# A helical minibinder against a Jiangella sigma factor

The target is an ECF-subfamily RNA polymerase sigma-70 factor from Jiangella, or possibly one domain of it: MFRSRLGPAVVDEDDDVLARRAALGDRRAFVVVVERHGPAMFRFARRVLLDDGDAEDAVQDAFVAAWQHLSGFRGDSALRTWLFRLTLNKAHNIRRKNRPEPQEPIDTSAPATADPATNVVGGALIDAVDRALAALPPNQRIAWILREVDGLSYEEIAHVMRTSRDVVRGLLHRARHTLAERLAAWR

The starting binder has 67 residues: MKKKKRKKKIIKEIQELQANLAILAGLIKIFASYGSGGNPDTEEIKKELKKQYKKLKKEMKKLLEEL

In silico complex, binder last:
Amino acid sequence: MFRSRLGPAVVDEDDDVLARRAALGDRRAFVVVVERHGPAMFRFARRVLLDDGDAEDAVQDAFVAAWQHLSGFRGDSALRTWLFRLTLNKAHNIRRKNRPEPQEPIDTSAPATADPATNVVGGALIDAVDRALAALPPNQRIAWILREVDGLSYEEIAHVMRTSRDVVRGLLHRARHTLAERLAAWR
Amino acid sequence: MKKKKRKKKIIKEIQELQANLAILAGLIKIFASYGSGGNPDTEEIKKELKKQYKKLKKEMKKLLEEL
């Protein structure tokens, strides 16, 4: 058995095969899982937590949990869906721990240097999009991101969020309505 | 070593642009549903979203050429 022969083949393997091999202790299969799915998990966690450091921590915790629990993964859902669920669980844990916002001494953030264009650029459409997404209630934001960015079906989103498809449909309907209102009012 | 770090940075930027393009595409779909009403503010927002989408897609294409 030669590891070099398995390198390219492992990279091309389906998630189901990777999960089974990782569950049997194949670290190379697990590295592929992390490399394949980690970026999407991080971007999702960042939209949930609205903080890059917290998002990194949530994703690290999620993959540690994934490594520890892959032997119990029964394939009831796609590996990616299961990983999103783990990531959301870890993000919620971090949010509970960070519930009281500390007064950050570093958050005395240097005020915008006397740059009037900062406010005009801050009115730019991209900034308005980021503010509208951040202003969504968390469950609406989670469902909308999973649907539109990560391409999950309503049933997969329901699995990630531990709810019903009907609840997800309502969350997505409300998210779309809120986003339309906030961005239509933006000048 | 420096080449590896540079490629890793470019890949991260491409992935960020892909996520942002998906967000813009989702928003464009929302306003396509509402735009049939002829509201000038809705049409202007949809136009600006499409403009930003094209801009980011051009930036992603540029980064892909650097790989």

The site is largely hydrophobic. Binder helix 1 lays I23, L24, L27, I30 and F31 across a surface that includes target I126, V129, L133, W144, V149, L179 and L183, while helix 2 reaches target L125 and W186. Charged target residues, including R43, R46, R47 and E148, lie alongside.

Every structure and every effect on binding described here is computed, not measured. Each step makes substitutions in the working design, the best one so far, and is judged against it.

## Helix 1 and the surface around target W144

Step 1 makes I30V and E48R, and the variant is predicted to bind worse. Binder I30 rests against target W144, R176, L179 and A180; valine, a carbon shorter, loses W144 and L179. Binder R48 gains contact with target W186, and binder Y34 with target H177, but these apparently do not make up for the thinner hydrophobic packing.

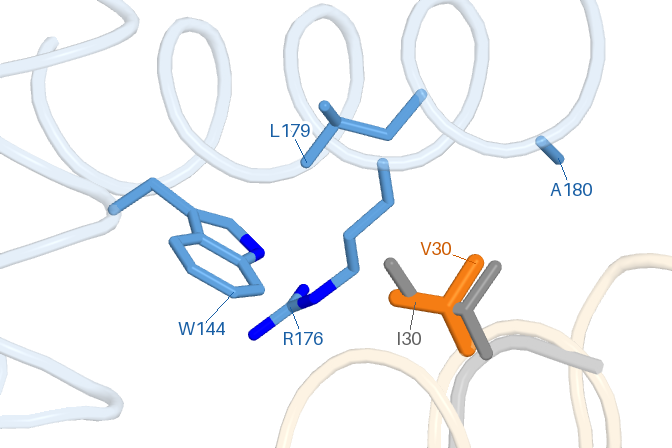
I30V beside target W144, R176, L179 and A180, with the old side chain gray, the new one orange and target residues blue. Throughout, dashed lines are the polar contacts of just the one model drawn; the text follows the consensus of the predictions, so the two can differ.

Step 2 pairs N20L with Y34M and is predicted to bind far worse. The binder sits differently on the target. Its position 20 moves from the fringe of target R47 to lie against E35 and P39, while its position 34 leaves target A180 and only grazes V64 and Q68. The added hydrophobic leucine may favor another placement, though either substitution could be responsible.

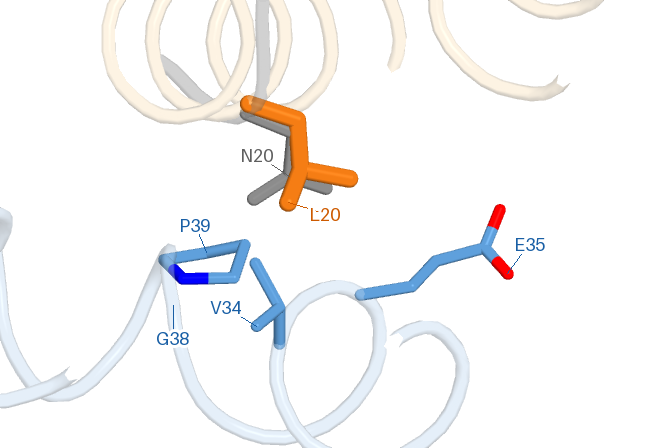
N20L near target V34, E35, G38 and P39, with the old binder laid onto the new pose.

Step 3, I23A with E48M, is also predicted to bind far worse. Binder I23 normally nestles against target L133, W144 and V149, whereas binder E48 only brushes target L125. The variant cannot be placed reliably, so its contacts are unknown, but alanine would plausibly leave a hollow in that hydrophobic patch.

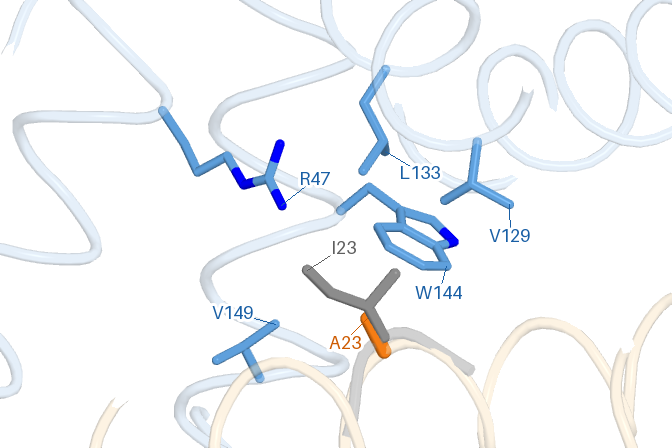
I23A laid onto the earlier pose, among target R47, V129, L133, W144 and V149.

With I23L and G26E in step 4, predicted binding is far worse, and again no dependable bound arrangement emerges. Leucine keeps the volume of isoleucine but branches differently. Binder G26 lies close to target W144 and E148, so glutamate could both crowd the surface and face a like charge.

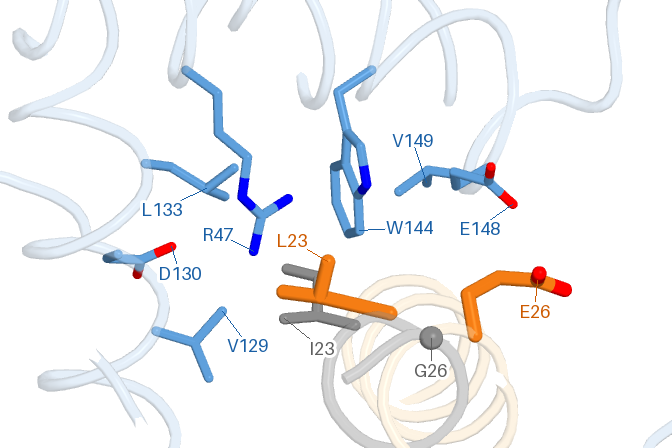
I23L and G26E with target residues including L133, W144, E148 and V149.

## Both helices along target L125, I126 and W186

Step 5 introduces E44R and I45M, and the result is predicted to bind better. Binder E44 has no stable partner, but R44 hydrogen-bonds to the backbone of target A184 and W186. Arginine is long and can donate hydrogen bonds to exposed carbonyls, which may outweigh the nearby positive charge of target R187. Binder M45 keeps the isoleucine's contacts with target L183 and W186 and also reaches L125, while binder D41 settles against target A184. Either substitution may contribute, and both enter the working design.

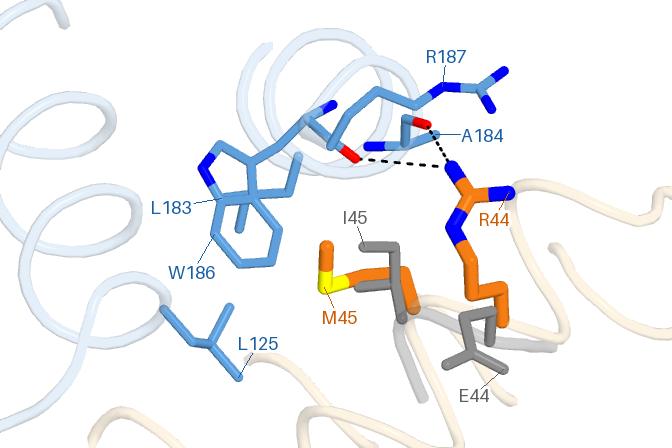
E44R and I45M beside target L125, L183, A184, W186 and R187.

Step 6 tries Q15M and L49Q, a pair predicted to bind far worse. Binder M15 keeps target P39 and adds R43, but polar Q49 hardly reaches target L125, which the leucine covers. Helix 1 contacts shift too: binder I23 trades target L133 for V129, and binder L27 loses target V129 and W144. This disturbed core probably costs more than the new contacts return.

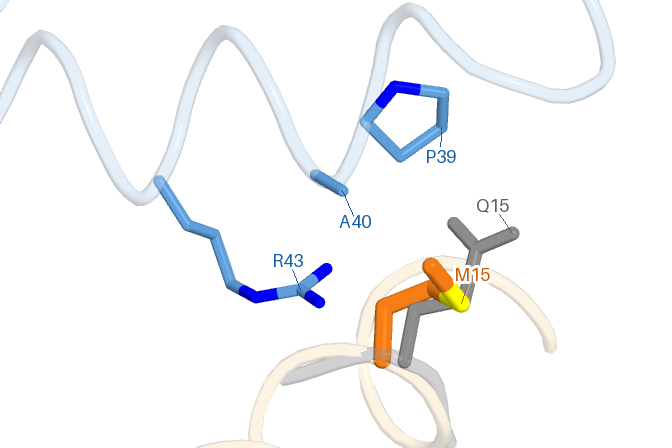
Q15M next to target P39, A40 and R43.

In step 7, I23V and L24Q give far worse predicted binding, with no trustworthy placement on the target. Valine offers less bulk to target L133, W144 and V149, and glutamine puts a polar amide where binder L24 meets target I126. Both could plausibly weaken the hydrophobic face.

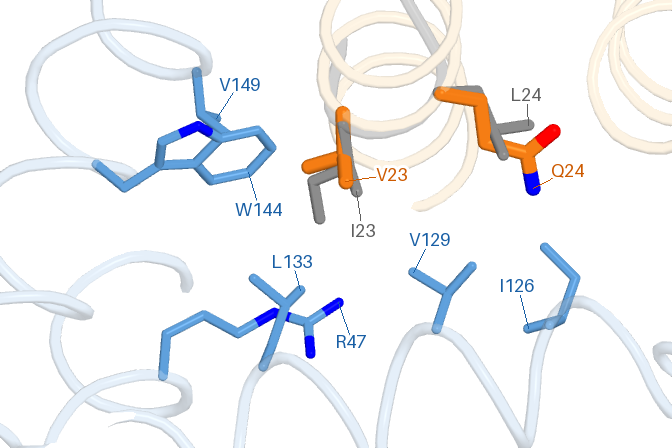
I23V and L24Q laid onto the earlier pose, near target I126, L133, W144 and V149.

Step 8 combines D41I with M45L and is predicted to bind worse. Binder I41 still touches target A184 but cannot form the aspartate's salt bridge with R187. Binder L45 keeps target L183 and loses L125 and W186. The backbone hydrogen bonds made by binder R44 vanish as well, suggesting that these neighbors hold one another in place. The working design keeps D41 and M45.

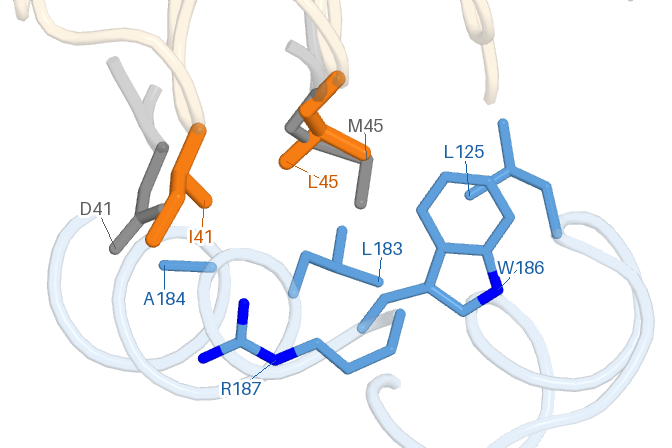
D41I and M45L with target L125, L183, A184, W186 and R187.

## The rim near target R43, R46 and R47

Step 9 makes A19E and Y34M, and this variant is predicted to bind better. Binder A19 only skims target R43 and V149, whereas E19 lies against R43 and forms a salt bridge with R47, a natural match for this basic patch. Binder M34 touches target A180 as the tyrosine does, although binder I30 loses target A180 and binder F31 loses target A184.

The salt bridge is the likelier source of the gain, but it is not tested alone. Both substitutions are carried forward. Since M34 is accommodated here, the result of step 2 probably reflects N20L or that particular pairing.

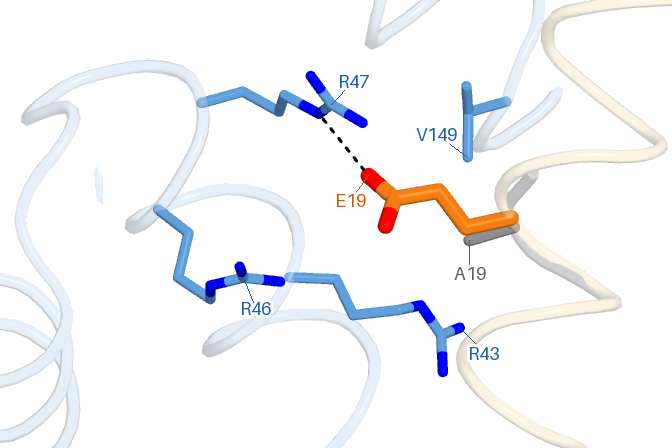
A19E among target R43, R46, R47 and V149.

Step 10, E16D with S36E, leaves predicted binding about the same. Binder E16 pairs with target R46 in the starting design but has no lasting contact by now. D16 forms a salt bridge with target R43, perhaps too exposed to water to add much. Binder position 36, in a loop, makes no regular contact with either side chain. Neither substitution is kept.

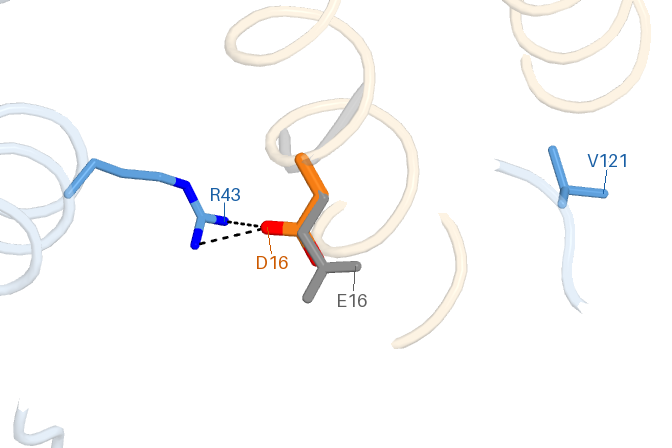
E16D with target R43 and V121.

Step 11 brings E13A and K51A and is predicted to bind about as well as the working design. Neither binder position engages the target consistently before or after, which fits the lack of effect. The working design is unchanged.

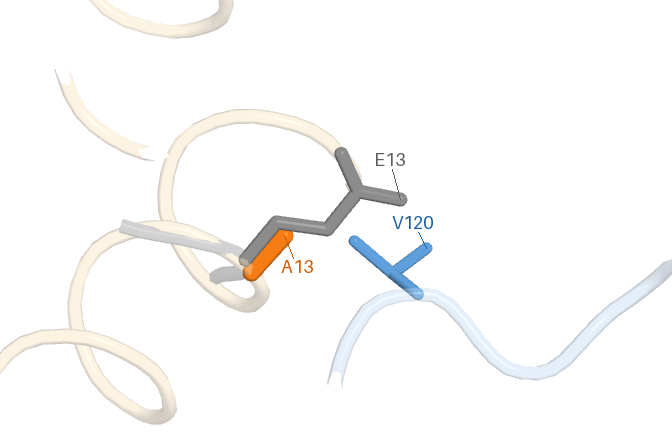
E13A with target V120.

In step 12, K12T and E16D make no real difference to predicted binding. Binder position 12 remains without a partner, binder D16 pairs this time with target R46, and binder Q15 regains target P39. The aspartate finds different arginines in different variants without clear benefit, so a new salt bridge need not mean a better design. This pair is also left behind.

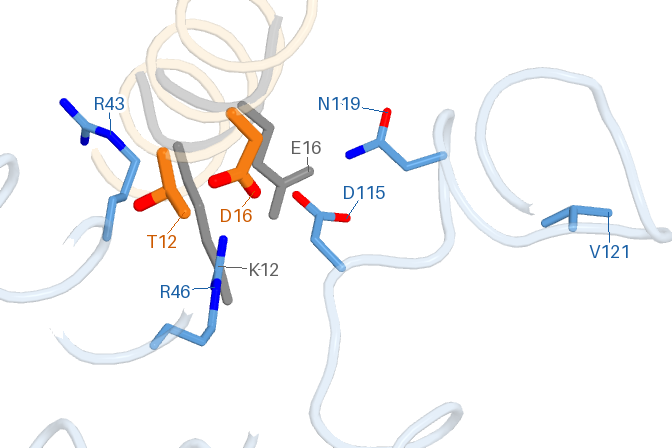
K12T and E16D with target R43, R46, D115, N119 and V121.

Step 13 tests A22K and K62R, and predicted binding stays roughly level. Binder K22 preserves the alanine's contact with target V149 and adds a hydrogen bond to its backbone. Binder Q15 and E19 gain polar contacts with target R43, while binder position 62 stays out of the interface. The contacts do not explain why these additions bring no gain, and the substitutions are not adopted.

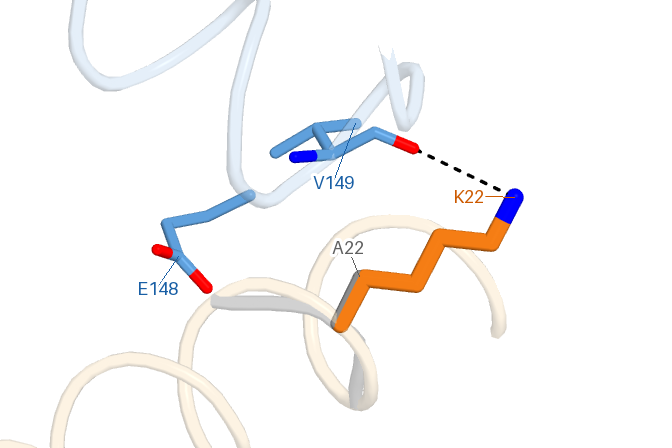
A22K beside target E148 and V149.

Step 14 makes E19R and F31Q, and the variant is predicted to bind far worse, with no convincing position on the target. Arginine would replace the salt bridge to target R47 with repulsion from the basic patch. Glutamine also removes the aromatic ring that covers target A180 and L183. Either loss could be serious.

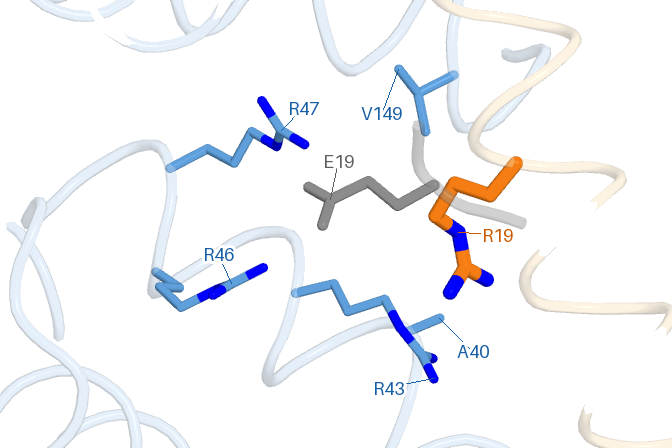
E19R with target A40, R43, R46, R47 and V149.

## The central face and its borders

Step 15, I23Y with L24M, is predicted to bind far worse. Binder Y23 retains target L133, W144 and V149, adds V129 and hydrogen-bonds to R47. Binder position 24 shifts from target I126 to V129, and binder L56 picks up target I126. The contacts alone do not account for the drop. One possibility is that a bulky, polar-tipped ring fits poorly in a space suited to isoleucine.

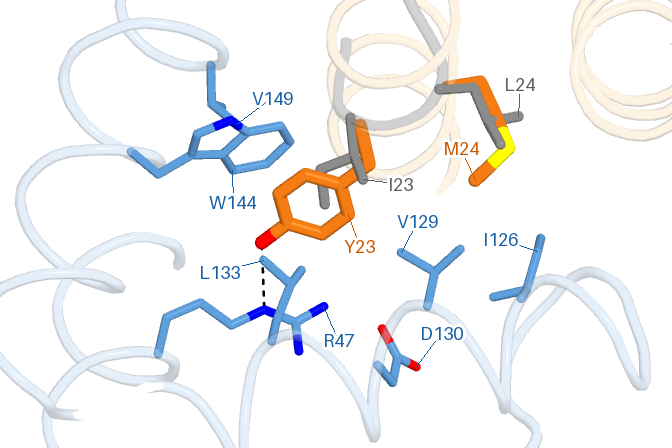
I23Y and L24M among target R47, I126, V129, L133, W144 and V149.

With G26N and E59Q, step 16 gives far worse predicted binding. Where glycine scarcely meets the target, binder N26 presses against target E148 and hydrogen-bonds to its backbone. However, binder K29 loses its salt bridge to that glutamate, and binder I30 loses target L179. Binder position 59 gives up only a glancing contact with target V121. Taken with step 4, this suggests that position 26 has little room for a side chain.

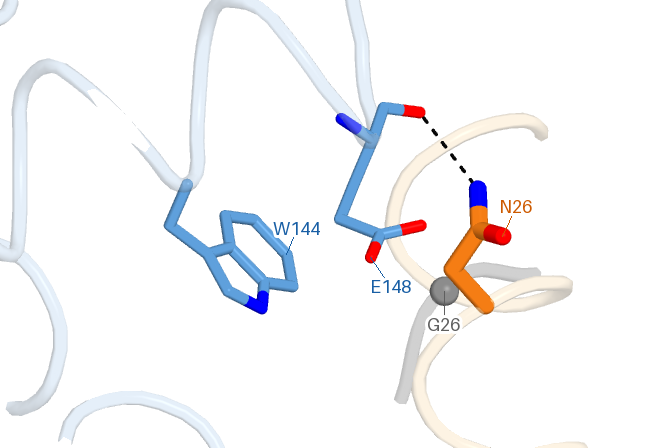
G26N next to target W144 and E148.

Step 17 pairs E48L with Q52A and is predicted to bind about equally well. Binder Q52 hydrogen-bonds to the backbone of target G122 and lies against L125 and I126, while alanine only brushes G122 and L125. Binder L48 lightly touches target L125 and W186, and binder K55 gains target V121. The glutamine may be dispensable, or these gains may offset its loss. Neither substitution is retained.

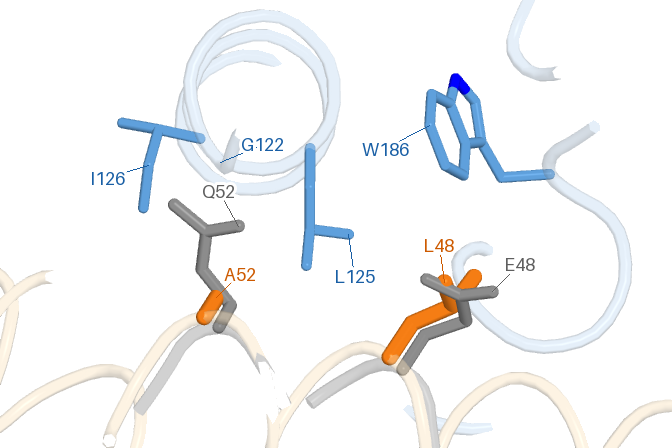
E48L and Q52A with target G122, L125, I126 and W186.

## The whole interface

The best design comes from step 9, carries A19E, Y34M, E44R and I45M, and is predicted to bind better than the start, with a confidently modelled interface: MKKKKRKKKIIKEIQELQENLAILAGLIKIFASMGSGGNPDTERMKKELKKQYKKLKKEMKKLLEEL

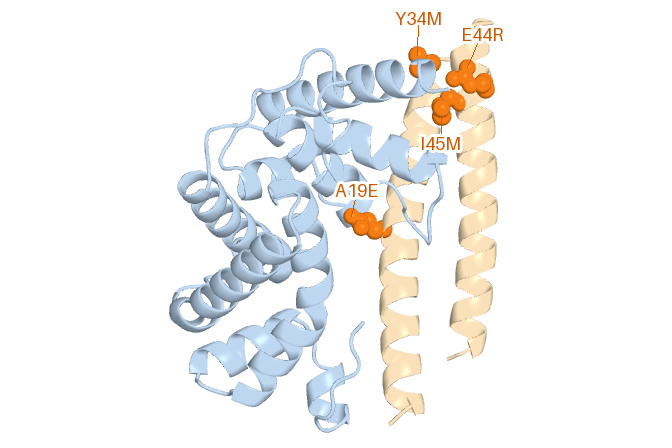
The final complex, with the target pale blue, the binder pale orange and the side chains from A19E, Y34M, E44R and I45M as orange spheres.

Because the substitutions come in pairs, preferences at single positions are inferences. Above all, the predictions favor a closely fitted hydrophobic face on helix 1: binder I23, L24, L27, I30 and F31 over the target surface around I126, W144, V149 and L183. Shape seems especially important at position 23, where variants carrying alanine, valine, leucine or tyrosine are all predicted to bind far worse. Glycine is favored at 26. On helix 2, binder M45 spans target L125, L183 and W186, with binder L49 also covering L125.

Around that core, the predictions favor an acid at binder 19 facing target R47, a lysine at 29 facing target E148, an aspartate at 41 facing target R187, and an arginine at 44 reaching the target backbone. They show little to gain from the substitutions tried at peripheral positions such as 13, 16 and 51. They argue against polar residues at 24, 31 and 49, a shorter side chain at 30, a positive charge at 19, and extra contacts that come at the expense of the core's fit.